Interviewer: The target is the CprB tetracyclin repressor-like C-terminal domain-containing protein from Nocardia.

Target sequence: MPALEACIGITYVVADLSMNDAMVGAMLKLTHQIGDYRGAQGDNIAKVWGETYRLLAERAIAQGDLDSELDADVVGILLQQLTAGVHIVAVGTETMDQMATRMERAWYFLLPSLVPPEKLSYFREFAARRLRRYVVT

Starting binder: SLEEAKKALEAIVEDPDDEEALDKLGKYLAEQVLKLADEAEKNGELKPYVKKLKGFSEDEIAEAFRRMFSLAQ

Here is the predicted structure of the unmutated complex.
């Protein structure tokens, strides 16, 4: 299973559930915006998400789908920040219906920096195609 | 624990069809988010979101996490 495709897929599943599932929307709001007290529980949730993207990035590098010079820790943090930021902005501007499109645009922008040049067209087309599977219809 | 959750996550990355690992991860995250909701309620924060989330069972929340982490889907 291509780990980079799994990364892209997860970001779309989360966007879809955030748009269409009030429970998931509330959960993400709590995770991202609880005040000064985040406690061990908030830290643990964030650590699981960060570890998810790190492990997938590590595997994608081994699969040759991410540039071998990239640091999986850095890619993992980037994706965690990106997904959190897309959610926070969408909630704060009442534009949840644009989360999936914004996520695809972010992948379009980032993929040239992440993948070997010969794989760029494939992953851009994958990201566009996979979006329609989860959130467009 | 967090270490057990990380091991479940590693198993899911290695074998996306590992349903036992996916269940363990989903249950762990559901438990953590409900405890987070308790802390938010105690501090008087995010009241409509806390109320919404507490209207769901731990099993329902765990299912949502399982859907998010299903790499084979």
């Amino acid at each position: 299973m291509p780990a980079l495709e799994a990364c892209i897929g997860i970001t779309y599943v989360v966007a879809d559930l955030s748009m269409n599932d009030a429970m998931v929307g509330a959960m993400l709001k709590l995770t991202h915006q609880i005040g000064d007290y985040r406690g061990a529980q908030g830290d643990n949730i964030a650590k699981v998400w960060g570890e998810t993207y790190r492990l997938l990035a590590e595997r994608a590098i081994a699969q040759g789908d991410l540039d071998s010079e990239l640091d999986a820790d850095v890619v993992g943090i980037l994706l965690q920040q990106l997904t959190a930021g897309v959610h926070i902005v969408a909630v704060g501007t009442e534009t949840m219906d644009q989360m999936a499109t914004r996520m695809e645009r972010a992948w379009y922008f980032l993929l040239p920096s992440l993948v070997p040049p010969e794989k760029l067209s494939y992953f851009r087309e994958f990201a566009a195609r996979r979006l329609r599977r989860y959130v467009v219809t | 624990s967090l270490e057990e959750a990380k091991k479940a996550l590693e198993a899911i990355v290695e074998d996306p069809d590992d349903e036992e690992a996916l269940d363990k991860l989903g249950k762990y995250l559901a438990e953590q988010v409900l405890k987070l909701a308790d802390e938010a309620e105690k501090n008087g924060e995010l009241k409509p979101y806390v109320k919404k989330l507490k209207g769901f069972s731990e099993d329902e929340i765990a299912e949502a996490f399982r859907r998010m982490f299903s790499l084979a889907q």

Designer: Every structure and binding effect here is a computational prediction, with no experimental measurement behind it.

Interviewer: The first candidate changes the binder by L36->I + A40->Y + M68->L + F69->I. In helix 2, L36 touches target L30, I34, Q41 and G42, and A40 touches I34. In helix 4, M68 meets target V14, V24 and W49, and F69 meets V48, W49 and T52.

Designer: This is expected to hurt badly, so the starting design remains the reference. I36 and Y40 reach target Y37, L68 shifts toward target V13 and L17, and I69 has no lasting contact. Losing the ring against target W49 may be costly.

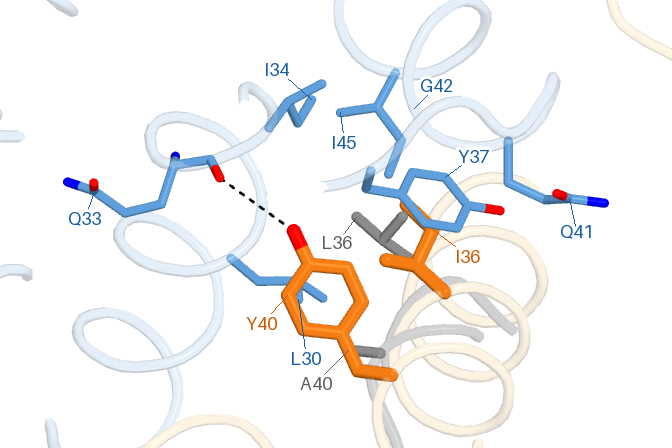
L36->I and A40->Y near target L30, I34 and Y37, with old side chains gray, new ones orange and target residues blue. In every panel, a dashed line is a polar contact in that particular model; a bond that most other predictions lack is treated as absent in the text.

Interviewer: What about V13->D + I61->W + A64->V + M68->W? Binder V13, in helix 1, rests on target L55 and L56. In helix 4, I61 touches target M23, while A64 grazes the patch beside M68.

Designer: A large loss is expected. D13 trades its leucine contacts for a salt bridge with target R59, and both tryptophans touch more of the target. Extra contact need not mean better fit, and charge beside those leucines is probably unwelcome.

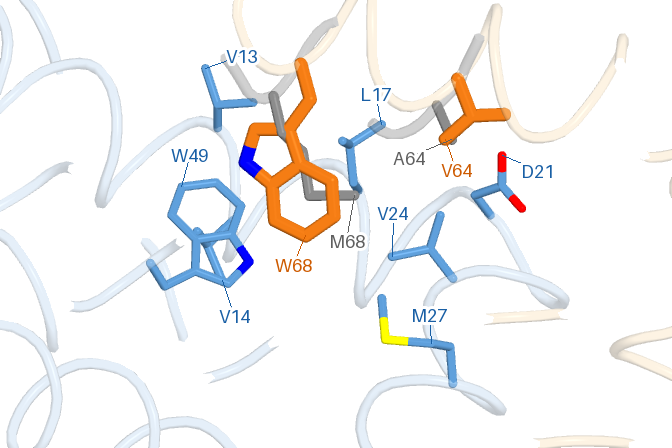
M68->W and A64->V near target V14, L17, V24 and W49.

Interviewer: And Y28->L + L46->A + Y49->G + F65->S? Binder Y28 hydrogen-bonds to target N44. In helix 3, L46 covers target K29, L30, Q33 and I34, and Y49 covers A26 and K29. F65, in helix 4, meets target M27.

Designer: It is expected to hurt severely. All four replacements are smaller and make little or no contact, which likely leaves nonpolar surface uncovered.

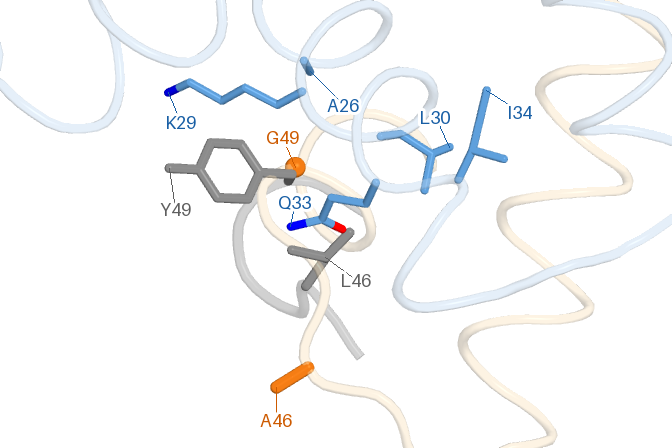
L46->A and Y49->G near target A26, K29 and L30.

Interviewer: Consider L29->F + L46->F + Y49->L + K52->R. Binder L29 sits against target I45 and V48, while L46, Y49 and K52 line the target helix from A22 to I34.

Designer: The predictions have this hurting greatly. F29 keeps the same partners, F46 loses target K29, L49 adds L30, and R52 loses A22. Such modest shifts don't explain the drop.

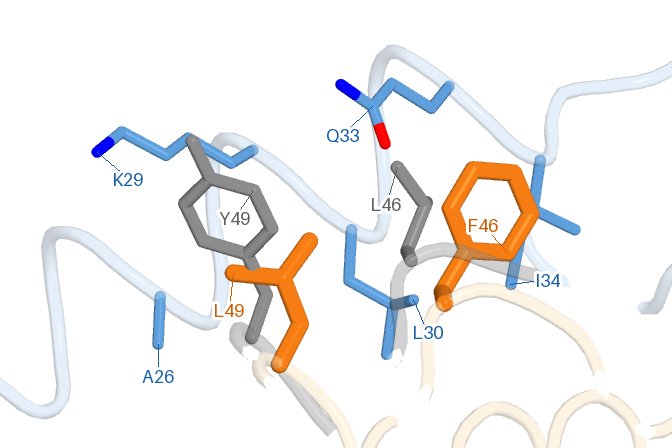
L46->F and Y49->L near target K29, L30 and Q33.

Interviewer: How does L9->F + E10->Q + V33->Y + K52->R fare? In helix 1, L9 touches target E51, T52 and L55, and E10 lies near the like-charged E51. Binder V33 meets target M27 and I45, and K52 meets A22 and A26.

Designer: Expect it to hurt substantially, although Q10 removes the repulsion and Y33 hydrogen-bonds to target W49. F9 shifts toward target L56, and binder E14 loses its salt bridge with target R59. The larger rings may displace helix 1.

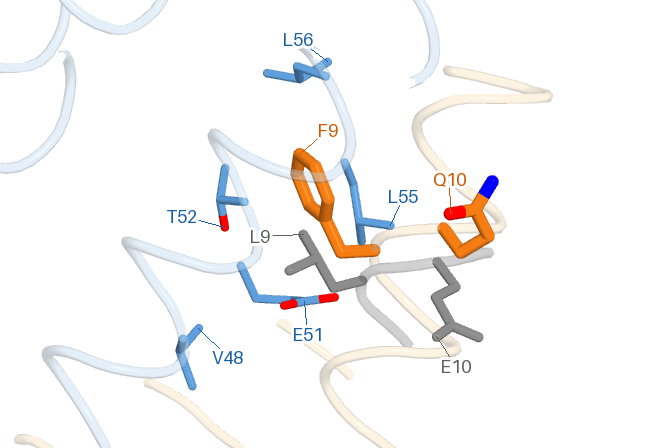
L9->F and E10->Q near target E51, T52 and L55.

Interviewer: Take E10->D + E14->I + Y28->D + A37->M. Binder E10 leans on target L55, E14 pairs with R59, Y28 bonds to N44, and A37 only brushes L30.

Designer: Considerable harm is expected. The salt bridge and Y28's hydrogen bond disappear, D10 hardly reaches target L55, and M37 adds nothing. Interactions seem to be lost without compensation.

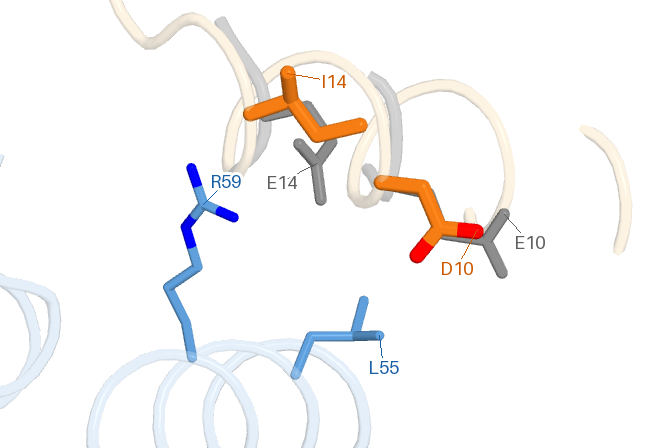
E10->D and E14->I near target L55 and R59.

Interviewer: What of Y49->W + F56->K + M68->L + L71->V? Binder Y49 lies on target A26 and K29, and M68 on V14, V24 and W49. In the loops, F56 touches target M23, and L71 touches A6 and I10.

Designer: This is expected to hurt. All four positions keep their partners, and W49 and L68 of the binder add some, so the contacts offer no clear cause. Branched leucine may fit less well than flexible methionine.

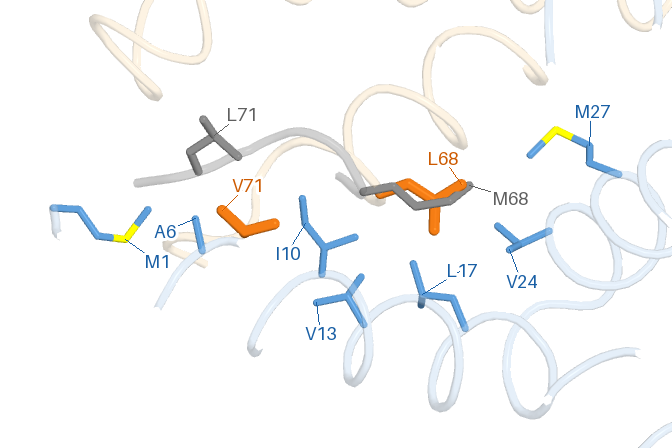
M68->L and L71->V near target I10, L17 and V24.

Interviewer: Suppose L9->I + K52->S + E60->L + A64->F. Binder L9 touches target E51, T52 and L55, K52 touches A22 and A26, and E60 and A64 skim M23.

Designer: The set is expected to hurt. I9 adds target V48 and F64 settles on M23 and V24, but S52 hardly makes contact and L60 makes none. Binder V13 also loses target L55, perhaps because isoleucine's branching repositions the helix.

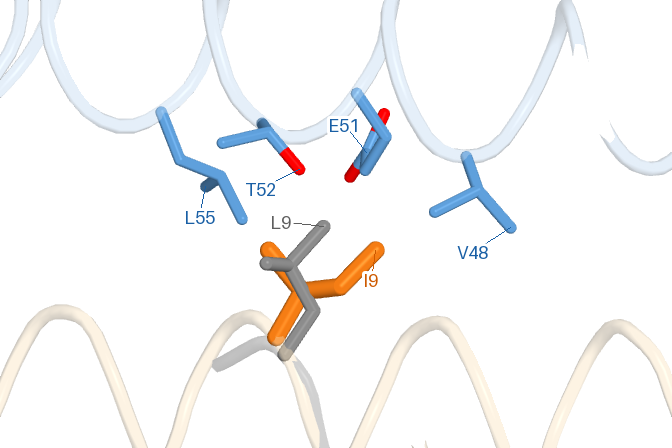
L9->I near target V48, E51, T52 and L55.

Interviewer: How about A5->G + L9->Q + E14->D + F65->L? Binder A5 grazes target V48, next to L9's patch. E14 pairs with target R59, and F65 touches M27.

Designer: A steep decline is expected. D14 and L65 keep their partners, and Q9 hydrogen-bonds to target T52 and the V48 backbone, but leaves L55. Those bonds may not repay the lost nonpolar contact, and glycine can weaken a helix.

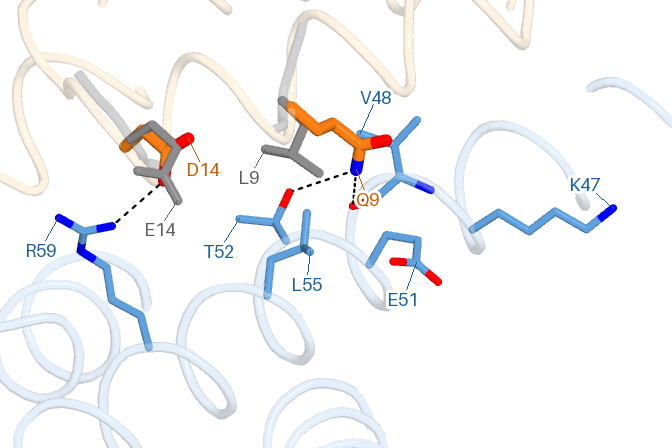
L9->Q and E14->D near target V48, T52 and R59.

Interviewer: And Y28->F + L36->K + E39->A + F56->A? Binder Y28 bonds to target N44, L36 lies by L30 and I34, and F56 meets M23. E39, in helix 2, has no regular partner.

Designer: Little difference is expected, and the reference stays. F28 lies against target N44 and V48, K36 forms a salt bridge with D43, and A56 still touches M23. The ring at 28 may matter more than its hydroxyl.

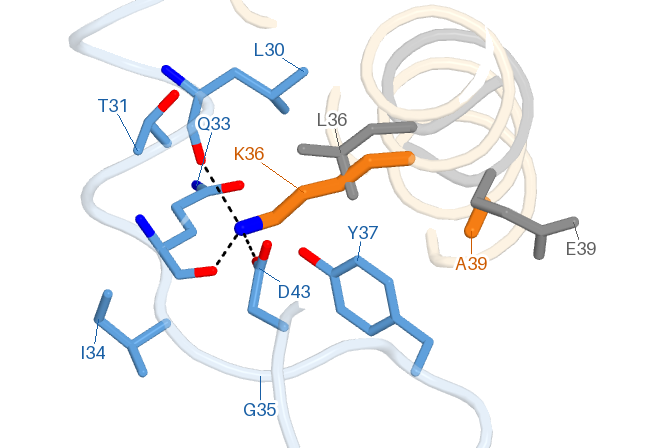
L36->K and E39->A near target L30, Y37 and D43.

Interviewer: What happens with L2->D + L36->I + M68->R + L71->F? Binder L2 touches target N44 and K47, L36 touches L30 and I34, M68 touches V14, V24 and W49, and L71 touches A6 and I10.

Designer: That is expected to hurt a great deal. F71 keeps its partners, but D2 almost lets go, I36 loses target I34, and R68 loses both valines. A charge probably suits that greasy patch poorly.

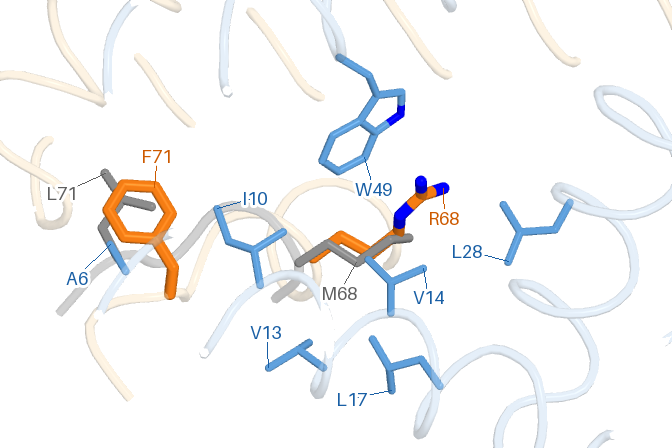
M68->R and L71->F near target I10, V14 and W49.

Interviewer: Consider Q32->E + V33->Q + A64->G + Q73->N. In helix 2, Q32 bonds to target N44 and touches Q41 and I45, while V33 meets M27 and I45. Binder A64 grazes target V24, and the terminal Q73 makes a backbone hydrogen bond with target R133.

Designer: This is expected to help, and it becomes the reference. E32 keeps the bond, Q33 keeps its partners, and N73 bonds to target R130 instead. Binder F65 gains target I45, and binder R67 gains a salt bridge with D21. Glycine may let helix 4 settle closer, though no substitution can be credited alone.

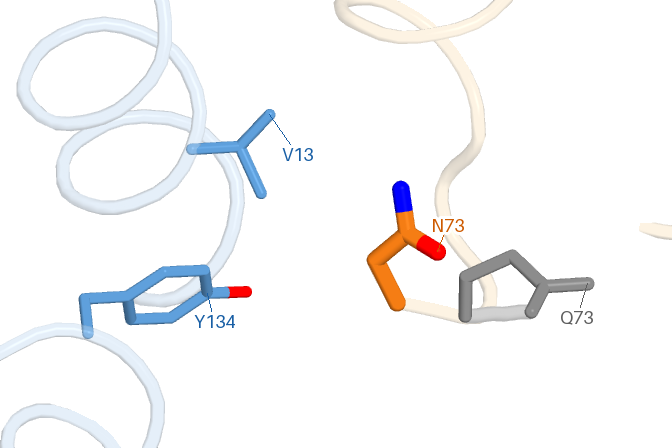
Q73->N near target V13 and Y134.

Interviewer: On that reference, what about L9->K + A40->Q + K52->G + F69->L? Binder L9 and F69 both touch target T52 and its neighbours, K52 touches A26, and A40 now has no stable contact.

Designer: It is expected to hurt heavily. No reliable bound arrangement emerges, so new contacts are unknown. Altering two hydrophobic anchors on the same target helix is a plausible cause.

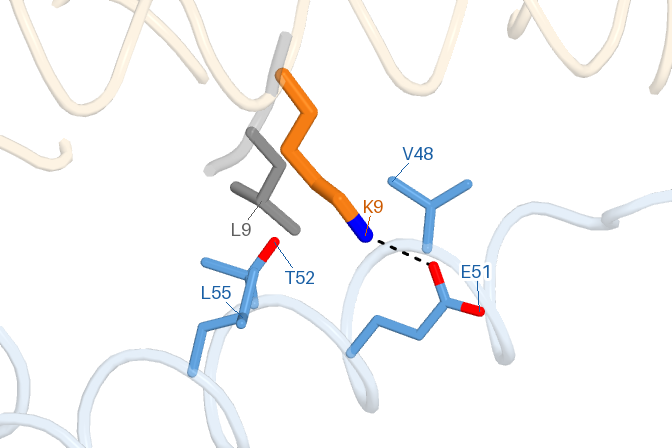
L9->K with target V48, E51, T52 and L55.

Interviewer: And E32->I + A37->W + E45->Y + K52->Y? Binder E32 bonds to target N44, A37 brushes L30, the loop residue E45 touches Y37, and K52 touches A26.

Designer: Major harm is expected. W37 reaches target M27 and L30, Y45 stays on Y37, and Y52 moves to K29 and L30. Binder positions 28 and 32 both lose their bonds to target N44, suggesting that added bulk shifts the interface.

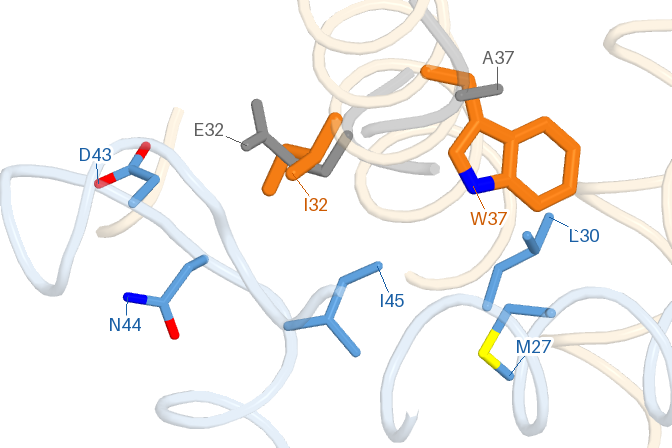
E32->I and A37->W near target M27, L30 and N44.

Interviewer: Take E39->A + K52->I + G55->A + A72->N. Binder K52 touches target A26, E39 and G55 lack steady partners, and A72 skims target M1.

Designer: The combination is expected to help and is carried forward as the reference. A39 nestles against target Y37 and R38, and I52 covers A22 and A26, while A55 and N72 have no steady partners. Isoleucine plausibly suits those alanines, and A55 may steady helix 3. E39->A also appeared in a neutral candidate, so its share is uncertain.

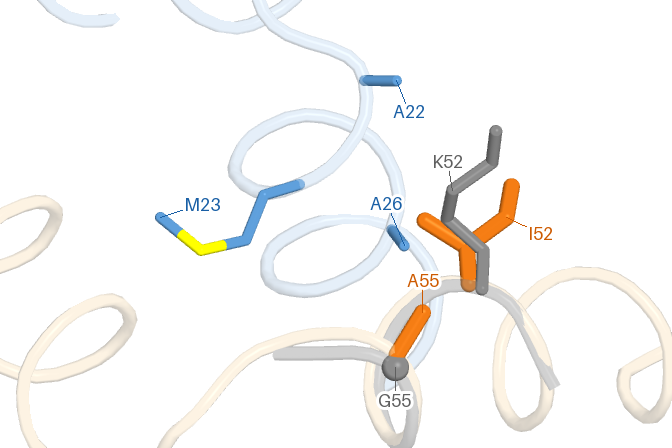
K52->I and G55->A near target A22, M23 and A26.

Interviewer: How does Y28->F + Q33->M + L36->A + Y49->E compare? Binder Y28 bonds to target N44, Q33 meets M27 and I45, L36 now meets R38 and I45, and Y49 meets A26 and K29.

Designer: No real change is expected, so it is not adopted. F28 again reaches target V48, M33 and A36 touch L30, and E49 keeps its partners while hydrogen-bonding to target Q33. These positions appear to allow some variety, though effects could cancel.

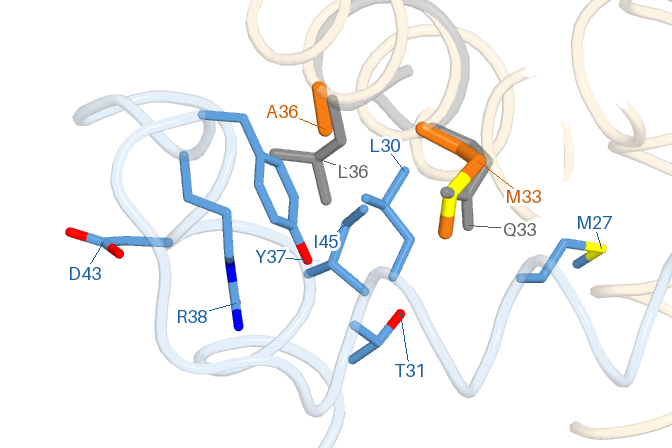
L36->A and Q33->M near target M27, L30 and I45.

Interviewer: What of L9->A + L53->V + R67->D + F69->H? Binder L9 and F69 lie around target T52, and L53 covers M23, A26 and M27. R67 touches target L17 and pairs with D21.

Designer: This is expected to hurt sharply. A9 scarcely reaches the target, V53 swaps M23 for L30, D67 loses the salt bridge, and H69 keeps only W49. Thinner hydrophobic packing and the reversed charge probably both contribute.

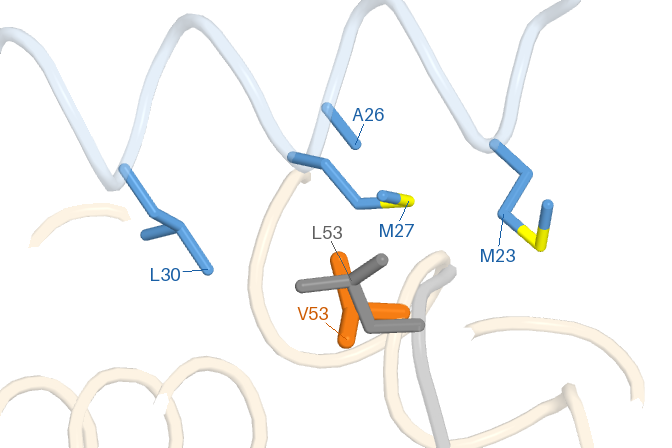
L53->V near target M23, A26, M27 and L30.

Interviewer: Which design comes out best?

Designer: The one carrying Q32->E + V33->Q + E39->A + K52->I + G55->A + A64->G + A72->N + Q73->N. It is predicted to bind better than the start, with a confidently modelled interface.

Final binder: SLEEAKKALEAIVEDPDDEEALDKLGKYLAEEQLKLADAAEKNGELKPYVKILKAFSEDEIAEGFRRMFSLNN

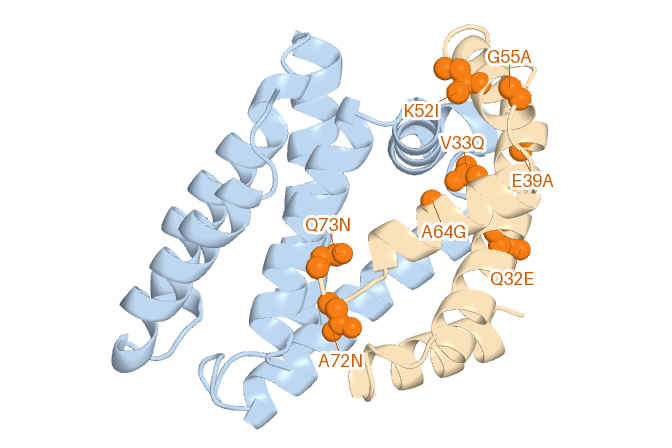
The whole final complex, with the target pale blue, the binder pale orange and side chains that differ from the start as orange spheres.

Interviewer: What does this target want from a binder?

Designer: The predictions favor keeping binder L9, M68 and F69 against the target surface around V14, V24, V48, W49, T52 and L55. Every candidate altering one of them fares worse, although other substitutions always come along. Nonpolar binder residues at 13, 46, 52, 53 and 65 extend the packing, with isoleucine favored at 52.

Around the edges, they favor a ring at binder 28, a hydrogen-bonding side chain at 32 for target N44, and salt bridges from binder E14 to target R59 and binder R67 to target D21. Binder positions 33, 36 and 49 accept some polar and nonpolar options. The changes to avoid are shrinking the hydrophobic anchors, putting charge in their place, and adding large rings merely to gain contact.